The target is a RelE/StbE family mRNA interferase toxin of a type II toxin-antitoxin system, from the Patescibacteria group.

Target sequence: MEIILSHDASKQYKRLPISDKTKINKKLITLYQDPYGGKKLAGELEGIRSLRVWPYCILYAINKKTNMVEMHKIAHRQSVYK

Starting nanobody, numbered sequentially along the chain: EVQLQASGGGLVQAGGSLRLSCAASRSIRTAVELGWYRQAPGKQRELVASIFSNGTLEYPDSVKGRFAISRDNAENTVYLQMNSLKPEDTAVYYCNTEMLVLGEFWGQGTQVTVSS

Folding the sequences together gives this model.
């Protein structure tokens, strides 16, 4: 399953320091292998999953029609729900 | 590894048009960003057009309305259509991609020279 990024997620990814990109990339590899591995969120974020990479969270959804992972956001854990 | 090959530069009179091409050695369909940059002598390299993973396009004000970036996923090729060219557009133009996990890759430059 391929990964597509929102405009915001693309900019967030590009701005990451190289050391943080390295951590994020390792976690993204696990997402290629198991897209359903992230924690399911509830309430206003229903349909969204969270993948944790300290100090960040990756918010994403699975689009079964396109067979794609849609990354919405990569943000610091304290601000990820804003 | 992604190899990028830029072509289509040349000499053109002010007001003219050129179309640049950038061929990629592998699929660019889900690249984080595909972009064109330029560098004039004595200046820093600057962005002139981007396509993001979701299809969003961005242009700086200096080229907005005159330049158009596009892609052909079947041919793994990115284009830059440059219209209404001005002498200040004279630069070496580079294509670039940010690939998720794989990193950033640059093509060799192609010279664009706009005469008055």
């Amino acid at each position: 399953m391929e990964i597509i990024l929102s405009h915001d997620a693309s900019k967030q990814y590009k701005r990451l320091p190289i050391s943080d990109k390295t951590k994020i990339n390792k976690k993204l590899i696990t997402l290629y292998q198991d897209p359903y591995g992230g924690k399911k969120l509830a309430g206003e974020l229903e349909g969204i999953r969270s993948l944790r990479v300290w100090p960040y969270c990756i918010l994403y959804a699975i689009n079964k029609k396109t067979n794609m992972v849609e990354m919405h956001k990569i943000a610091h854990r304290q601000s990820v729900y804003k | 590894e992604v190899q990028l090959q830029a072509s289509g530069g040349g000499l053109v009179q002010a007001g003219g048009s050129l179309r640049l091409s950038c061929a990629a050695s592998r699929s660019i369909r889900t690249a984080v960003e595909l972009g064109w940059y330029r560098q004039a002598p004595g200046k820093q390299r600057e962005l002139v057009a981007s396509i993001f993973s979701n299809g969003t396009l961005e242009y700086p004000d200096s080229v907005k309305g005159r330049f158009a970036i596009s892609r052909d996923n079947a041919e793994n090729t990115v284009y830059l259509q440059m219209n209404s060219l001005k002498p200040e557009d004279t630069a070496v133009y580079y294509c670039n991609t940010e690939m998720l996990v794989l990193g950033e890759f640059w093509g060799q430059g192609t010279q664009v020279t706009v005469s008055s």

All structures and effects on binding described here are estimates from structure prediction, and none has been measured.

## Round 1: positions 32 and 52

The binder receives p.Val32Leu/p.Phe52Tyr. Val32, in CDR1, rests against target Leu5, Ser10, Tyr13 and Lys14, and Phe52, in CDR2, against target His7, Ser10 and Lys11. Predicted binding is far weaker, with no reliable pose. Both side chains grow, and either may crowd the target helix.

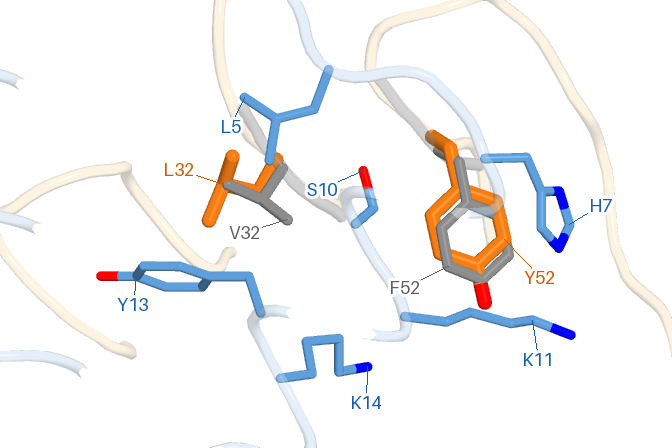
Binder p.Val32Leu/p.Phe52Tyr near target Ser10 and Tyr13, with old side chains gray, new ones orange and target residues blue. Throughout, dashed lines are the polar contacts of just the one model drawn; some don't hold up in repeat predictions, and the text doesn't count them.

## Round 2: positions 33 and 53

In p.Glu33Asn/p.Ser53Tyr, the outgoing glutamate forms a salt bridge with target Lys14, while the serine touches target Leu5 and hydrogen-bonds to its backbone. The modelled interface deteriorates sharply, leaving the placement uncertain. Lost charge, added bulk or both could be responsible.

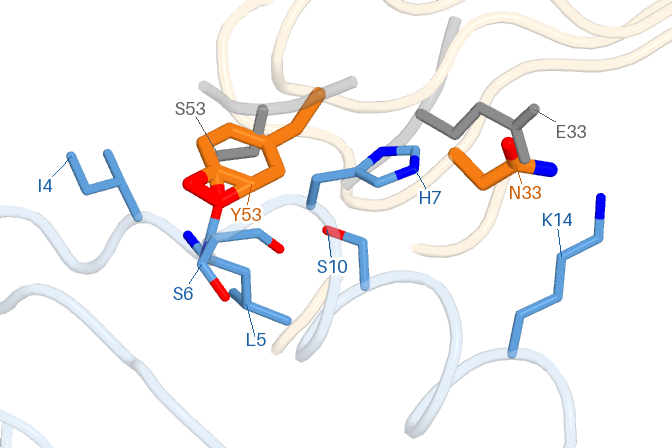
Binder p.Glu33Asn/p.Ser53Tyr with target Leu5 and Lys14.

## Round 3: positions 53 and 100

With p.Ser53Leu/p.Leu100Ile, Ser53 changes alongside a CDR3 leucine that nestles among target Ile3, Leu5, Tyr13 and Leu28. The pair is expected to reduce affinity greatly, and no dependable complex emerges. Leucine may be too large at 53, or isoleucine may branch too near the backbone at 100.

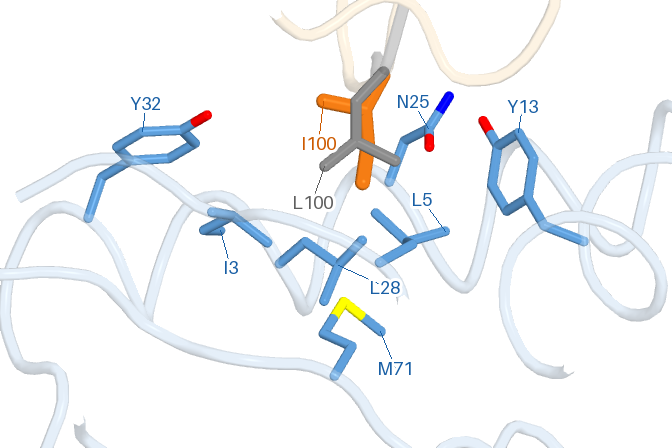
Binder p.Leu100Ile among target Ile3, Leu5, Tyr13 and Leu28.

## Round 4: positions 30 and 52

Next, p.Thr30Asn/p.Phe52Met replaces a threonine touching target Glu2 and the ring beside target His7. The modelled interaction gets much weaker, and its geometry is unresolved. Flexible methionine may be a poor substitute for a flat ring, though its effect is not isolated.

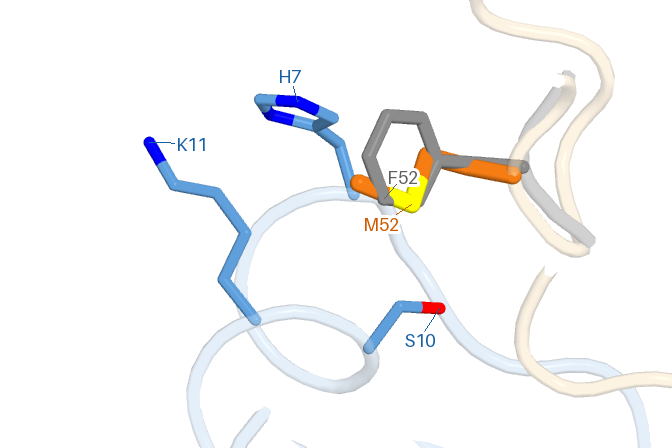
Binder p.Phe52Met beside target His7, Ser10 and Lys11.

## Round 5: positions 53 and 100

The substitutions p.Ser53Gln/p.Leu100Ile alter two residues that both touch target Leu5. They are predicted to impair binding severely. Gln53 hydrogen-bonds to the backbone of target Ile3 and Leu5, but Ile100 keeps only Leu28 of leucine's four partners, and binder Thr30 and Asn54 lose their contacts. The extra hydrogen bond apparently cannot offset the lost packing.

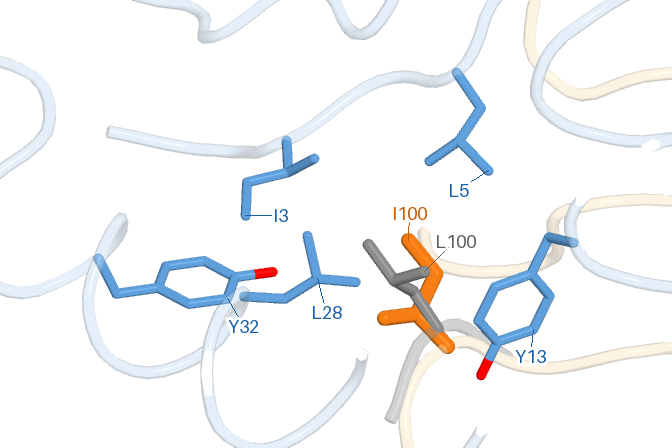
Binder p.Leu100Ile with target Ile3, Leu5, Tyr13 and Leu28.

## Round 6: position 53

Alone, p.Ser53Phe replaces the serine bonded to the backbone of target Leu5. Predicted binding is much weaker, without a credible pose. So near the target strand, there is probably no room for a ring.

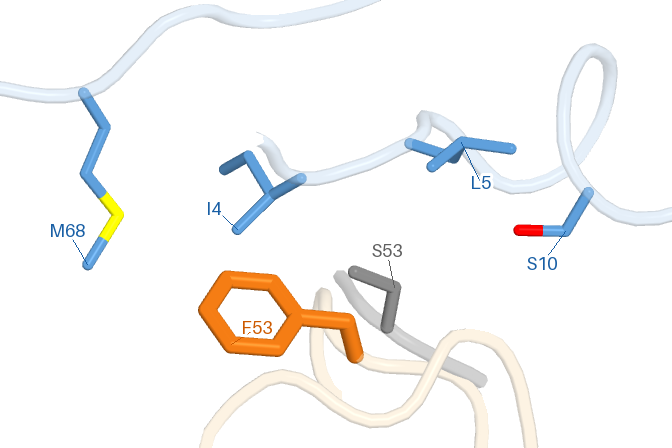
Binder p.Ser53Phe near target Ile4 and Leu5.

## Round 7: positions 33 and 52

In p.Glu33Tyr/p.Phe52Leu, the binder exchanges its partner for target Lys14 and its ring against target His7, Ser10 and Lys11. The modelled interface deteriorates greatly, and docking becomes uncertain. Loss of either the charge pair or the aromatic face could explain this.

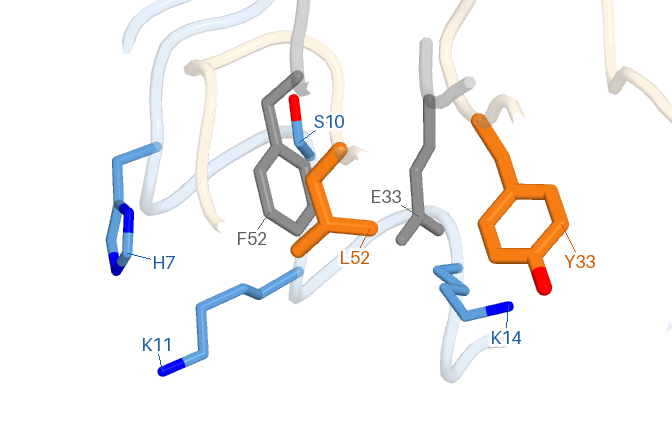
Binder p.Glu33Tyr/p.Phe52Leu along target His7, Lys11 and Lys14.

## Round 8: positions 53 and 101

The pair p.Ser53Gly/p.Val101Ile changes the serine at target Leu5 and a CDR3 valine that touches target Asn25 and Ile29 and makes a backbone hydrogen bond to Tyr13. Predicted binding is essentially unchanged, so the starting design remains the running best. Gly53 only grazes target Ile4, while Ile101 keeps the backbone bond and trades Ile29 for Tyr32. The serine's hydrogen bond seems dispensable, unless isoleucine compensates.

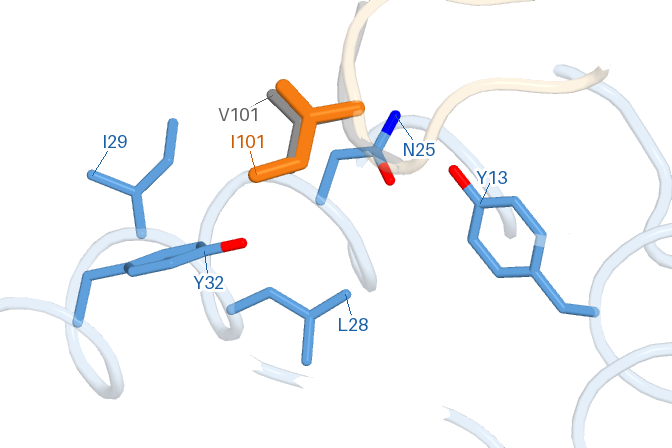
Binder p.Val101Ile near target Asn25, Ile29 and Tyr32.

## Round 9: position 52

By itself, p.Phe52Gln replaces the ring lying on target His7, Ser10 and Lys11. It is expected to reduce affinity drastically, and yields no trustworthy arrangement. A flexible amide probably cannot supply the same broad packing surface.

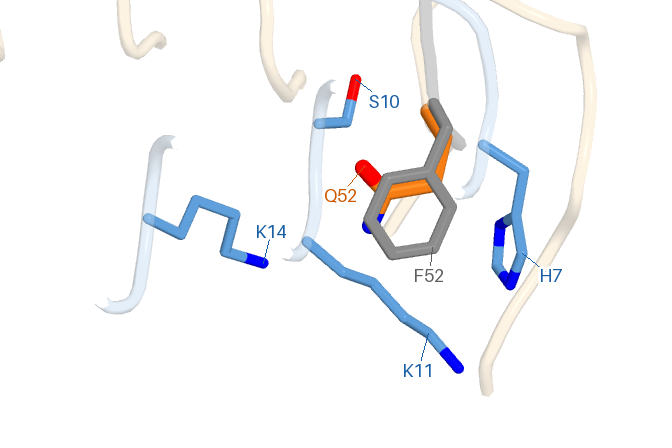
Binder p.Phe52Gln facing target His7, Ser10 and Lys11.

## Round 10: positions 33 and 54

With p.Glu33Trp/p.Asn54Leu, the glutamate paired with target Lys14 changes together with an asparagine touching target Ser6 and His7. The modelled interaction gets weaker. Trp33 leans on Lys14 without a salt bridge, Leu54 lies along target Ile4, Leu5 and Ser6, and binder Val101 loses its backbone bond. The missing polar interactions may outweigh the new packing.

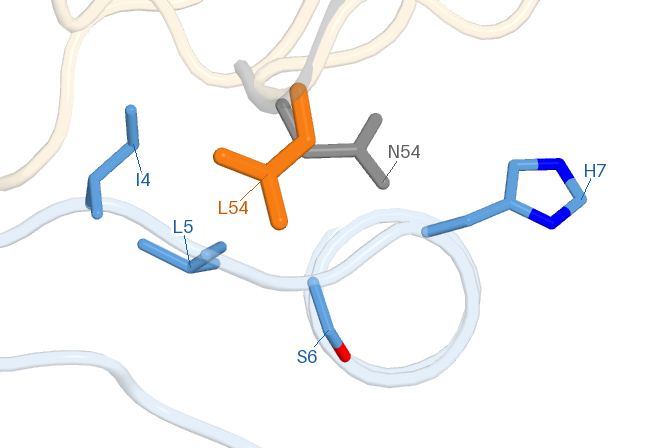
Binder p.Asn54Leu beside target Ile4, Leu5, Ser6 and His7.

## Round 11: position 32

The substitution p.Val32Ala shortens the side chain that meets target Leu5, Ser10, Tyr13 and Lys14. It is predicted to impair binding severely, with no convincing pose. Removing two methyl groups probably leaves a gap between the target's strand and helix.

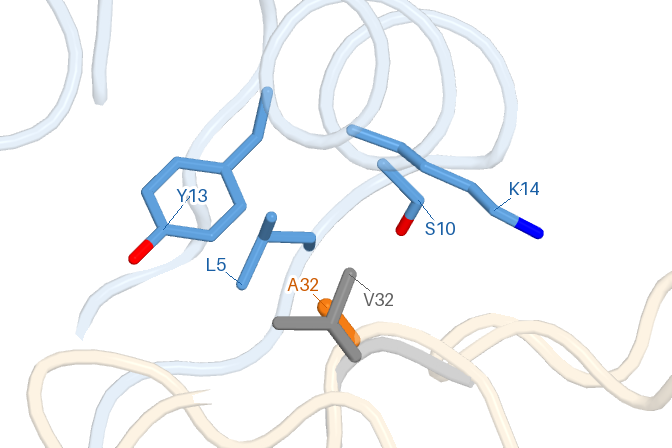
Binder p.Val32Ala among target Leu5, Ser10, Tyr13 and Lys14.

## Round 12: position 100

Here p.Leu100Asp replaces the leucine surrounded by target Ile3, Leu5, Tyr13 and Leu28. Predicted binding is far weaker, and the binder has no well-defined position. A carboxylate would likely have to shed water in this hydrophobic pocket without gaining a charged partner.

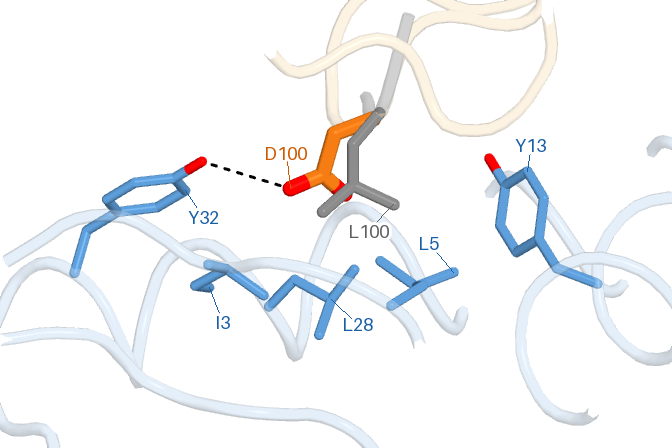
Binder p.Leu100Asp with target Ile3, Leu5, Tyr13 and Leu28.

## Round 13: position 54

The single substitution p.Asn54Arg changes the CDR2 residue touching target Ser6 and His7. It is expected to enhance affinity and enters the running best. Arg54 lies along target Ile4, Leu5 and Ser6. Binder Ser53 shifts its packing from Leu5 to Ile4, Glu98 gains a salt bridge to target Lys14, and Val101 reaches target Leu28.

Leu54 touched the same three residues, but came with a second substitution, so the two cannot be compared cleanly. Arginine shows no salt bridge of its own, suggesting that the benefit comes from its long side chain packing and the binder settling differently.

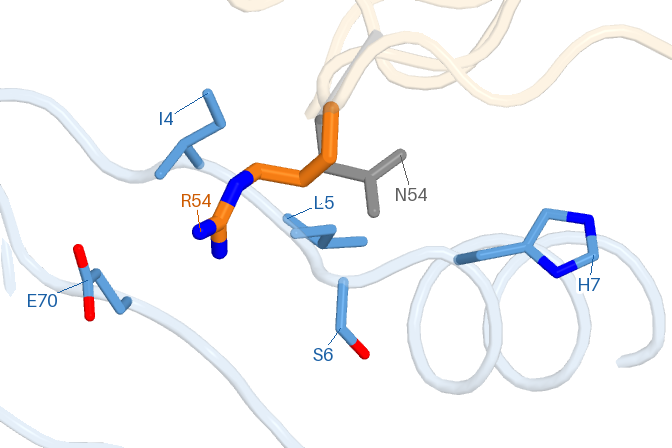
Binder p.Asn54Arg near target Ile4, Leu5, Ser6 and Glu70.

## Round 14: position 100

On this new background, p.Leu100Met replaces the leucine contacting target Ile3, Leu5, Tyr13 and Leu28. The modelled interface deteriorates sharply. Methionine keeps all four partners, though binder Val101 loses Leu28. The contacts hardly explain so large an effect; leucine's exact shape may matter.

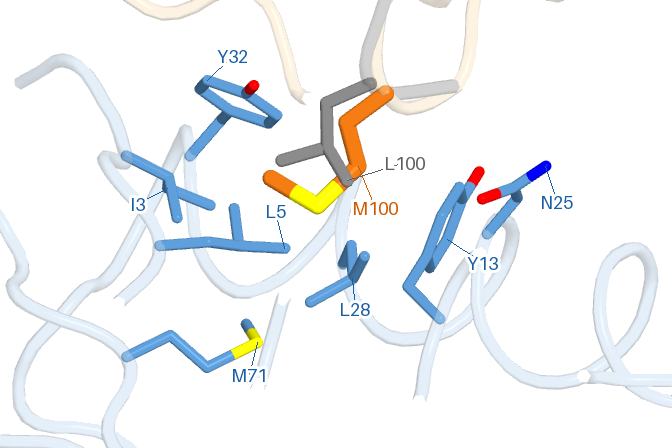
Binder p.Leu100Met among target Ile3, Leu5, Tyr13 and Leu28.

## Round 15: positions 30 and 58

In p.Thr30His/p.Glu58Lys, the old threonine touches target Glu2, while the glutamate hydrogen-bonds to target His7 and pairs with Lys11. The modelled interaction gets much weaker. His30 adds target Met68 and binder Glu104 pairs with target Lys14, but Lys58 finds no lasting partner and Val101 loses its backbone bond. Charge reversal beside Lys11 is a plausible cause, though not isolated.

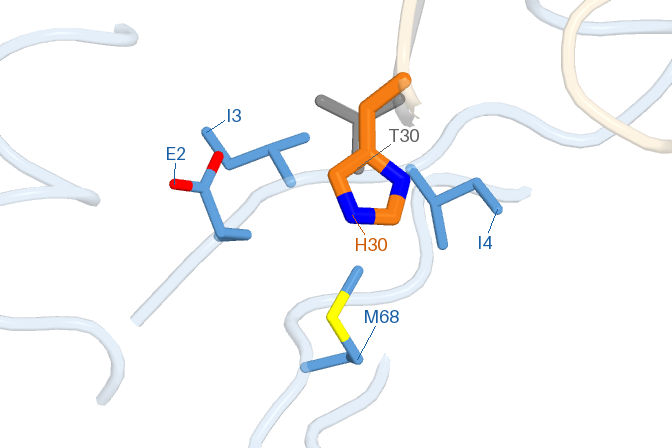
Binder p.Thr30His near target Glu2 and Met68.

## Round 16: position 52

Next, p.Phe52Asn replaces the ring covering target His7, Ser10 and Lys11. It is predicted to impair binding greatly, and the complex cannot be placed reliably. As with glutamine, the lost aromatic surface is the likely reason.

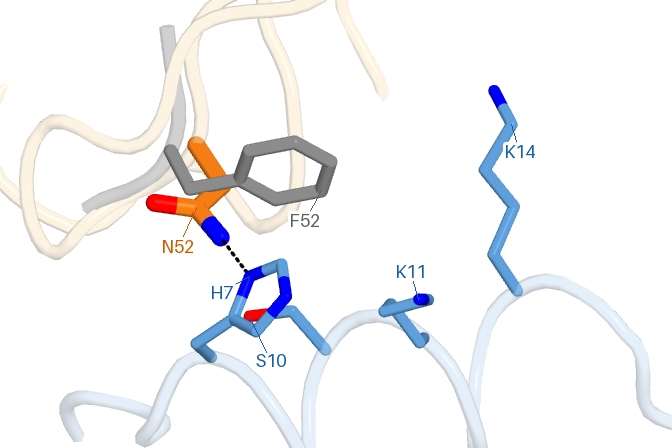
Binder p.Phe52Asn beside target His7, Ser10 and Lys11.

## Round 17: positions 53 and 56

The pair p.Ser53Ala/p.Thr56Asn changes the serine that touches target Ile4 and bonds to the Leu5 backbone, plus a threonine against target His7. Predicted binding is stronger, and both substitutions join Arg54 in the running best. Ala53 keeps Ile4 without the hydrogen bond, Asn56 keeps His7, and Arg54 releases Leu5. These contacts do not explain the gain, and neither substitution can claim it alone. Small size appears to matter more at 53 than a hydroxyl does.

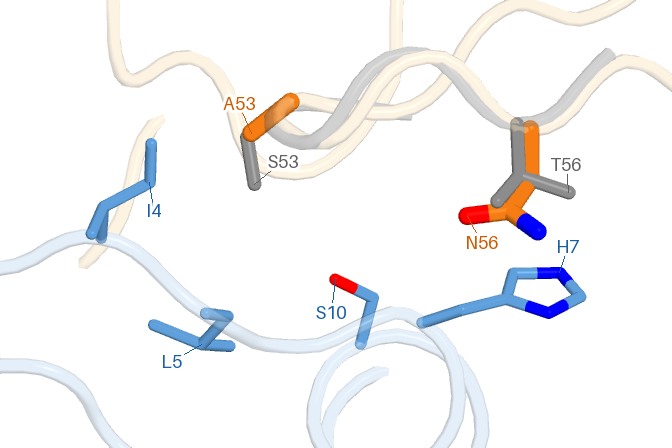
Binder p.Ser53Ala/p.Thr56Asn near target Ile4, Leu5 and His7.

## Round 18: positions 58 and 98

With p.Glu58Trp/p.Glu98Trp, two glutamates change: Glu58 engages target His7 and Lys11, while Glu98 rests on target Tyr13 and pairs with Lys14 and Lys21. This is expected to reduce affinity greatly, and no secure pose is found. Bulky neutral rings cannot replace the salt bridges and may also clash.

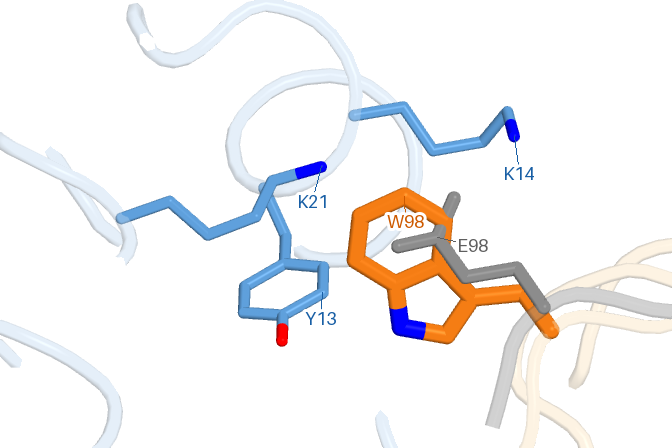
Binder p.Glu98Trp, laid onto the earlier design's pose, with target Tyr13, Lys14 and Lys21.

## Round 19: position 52

The substitution p.Phe52Asn returns, now alongside Ala53 and Asn56, again replacing the ring on target His7, Ser10 and Lys11. The modelled interaction gets weaker, although a pose survives this time. Binder Asn52 and Asn56 both hydrogen-bond to His7, but Glu58 loses its bonds to His7 and Lys11, and Glu33 its salt bridge to Lys14. The ring may therefore help hold neighbouring charge pairs in place.

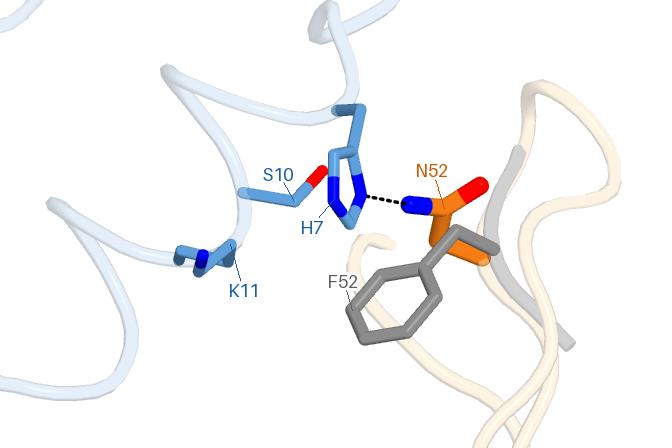
Binder p.Phe52Asn with target His7, Ser10 and Lys11.

## The resulting design

The overall best is the round 17 design, p.Ser53Ala/p.Asn54Arg/p.Thr56Asn, with a confidently modelled interface and far stronger predicted binding than the start.

Final sequence: EVQLQASGGGLVQAGGSLRLSCAASRSIRTAVELGWYRQAPGKQRELVASIFARGNLEYPDSVKGRFAISRDNAENTVYLQMNSLKPEDTAVYYCNTEMLVLGEFWGQGTQVTVSS

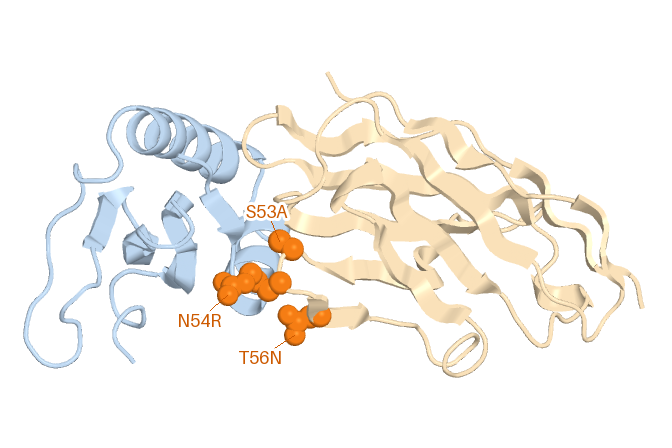
The whole final complex, with the target pale blue, the binder pale orange and the side chains that differ from the start as orange spheres.

## What the target asks of a binder

The predictions favor closely fitted hydrophobic side chains at three binder positions: valine at 32, between target Leu5 and Tyr13; phenylalanine at 52, over target His7, Ser10 and Lys11; and leucine at 100, among target Ile3, Leu5, Tyr13 and Leu28. Binder position 101 adds a backbone hydrogen bond to Tyr13 and appears to accept valine or isoleucine.

Around this core, they favor glutamates at binder positions 33, 58 and 98, facing target Lys11, Lys14 and Lys21, although none was changed on its own. In CDR2, they favor a small residue at 53 and arginine at 54, both against target Ile4, with Asn56 beside His7 supported only in combination with Ala53.

They argue against bulk at 53, a smaller residue at 32, polar replacements for the ring at 52, charge or altered shape at 100, and giving up the acidic partners of the target's lysines.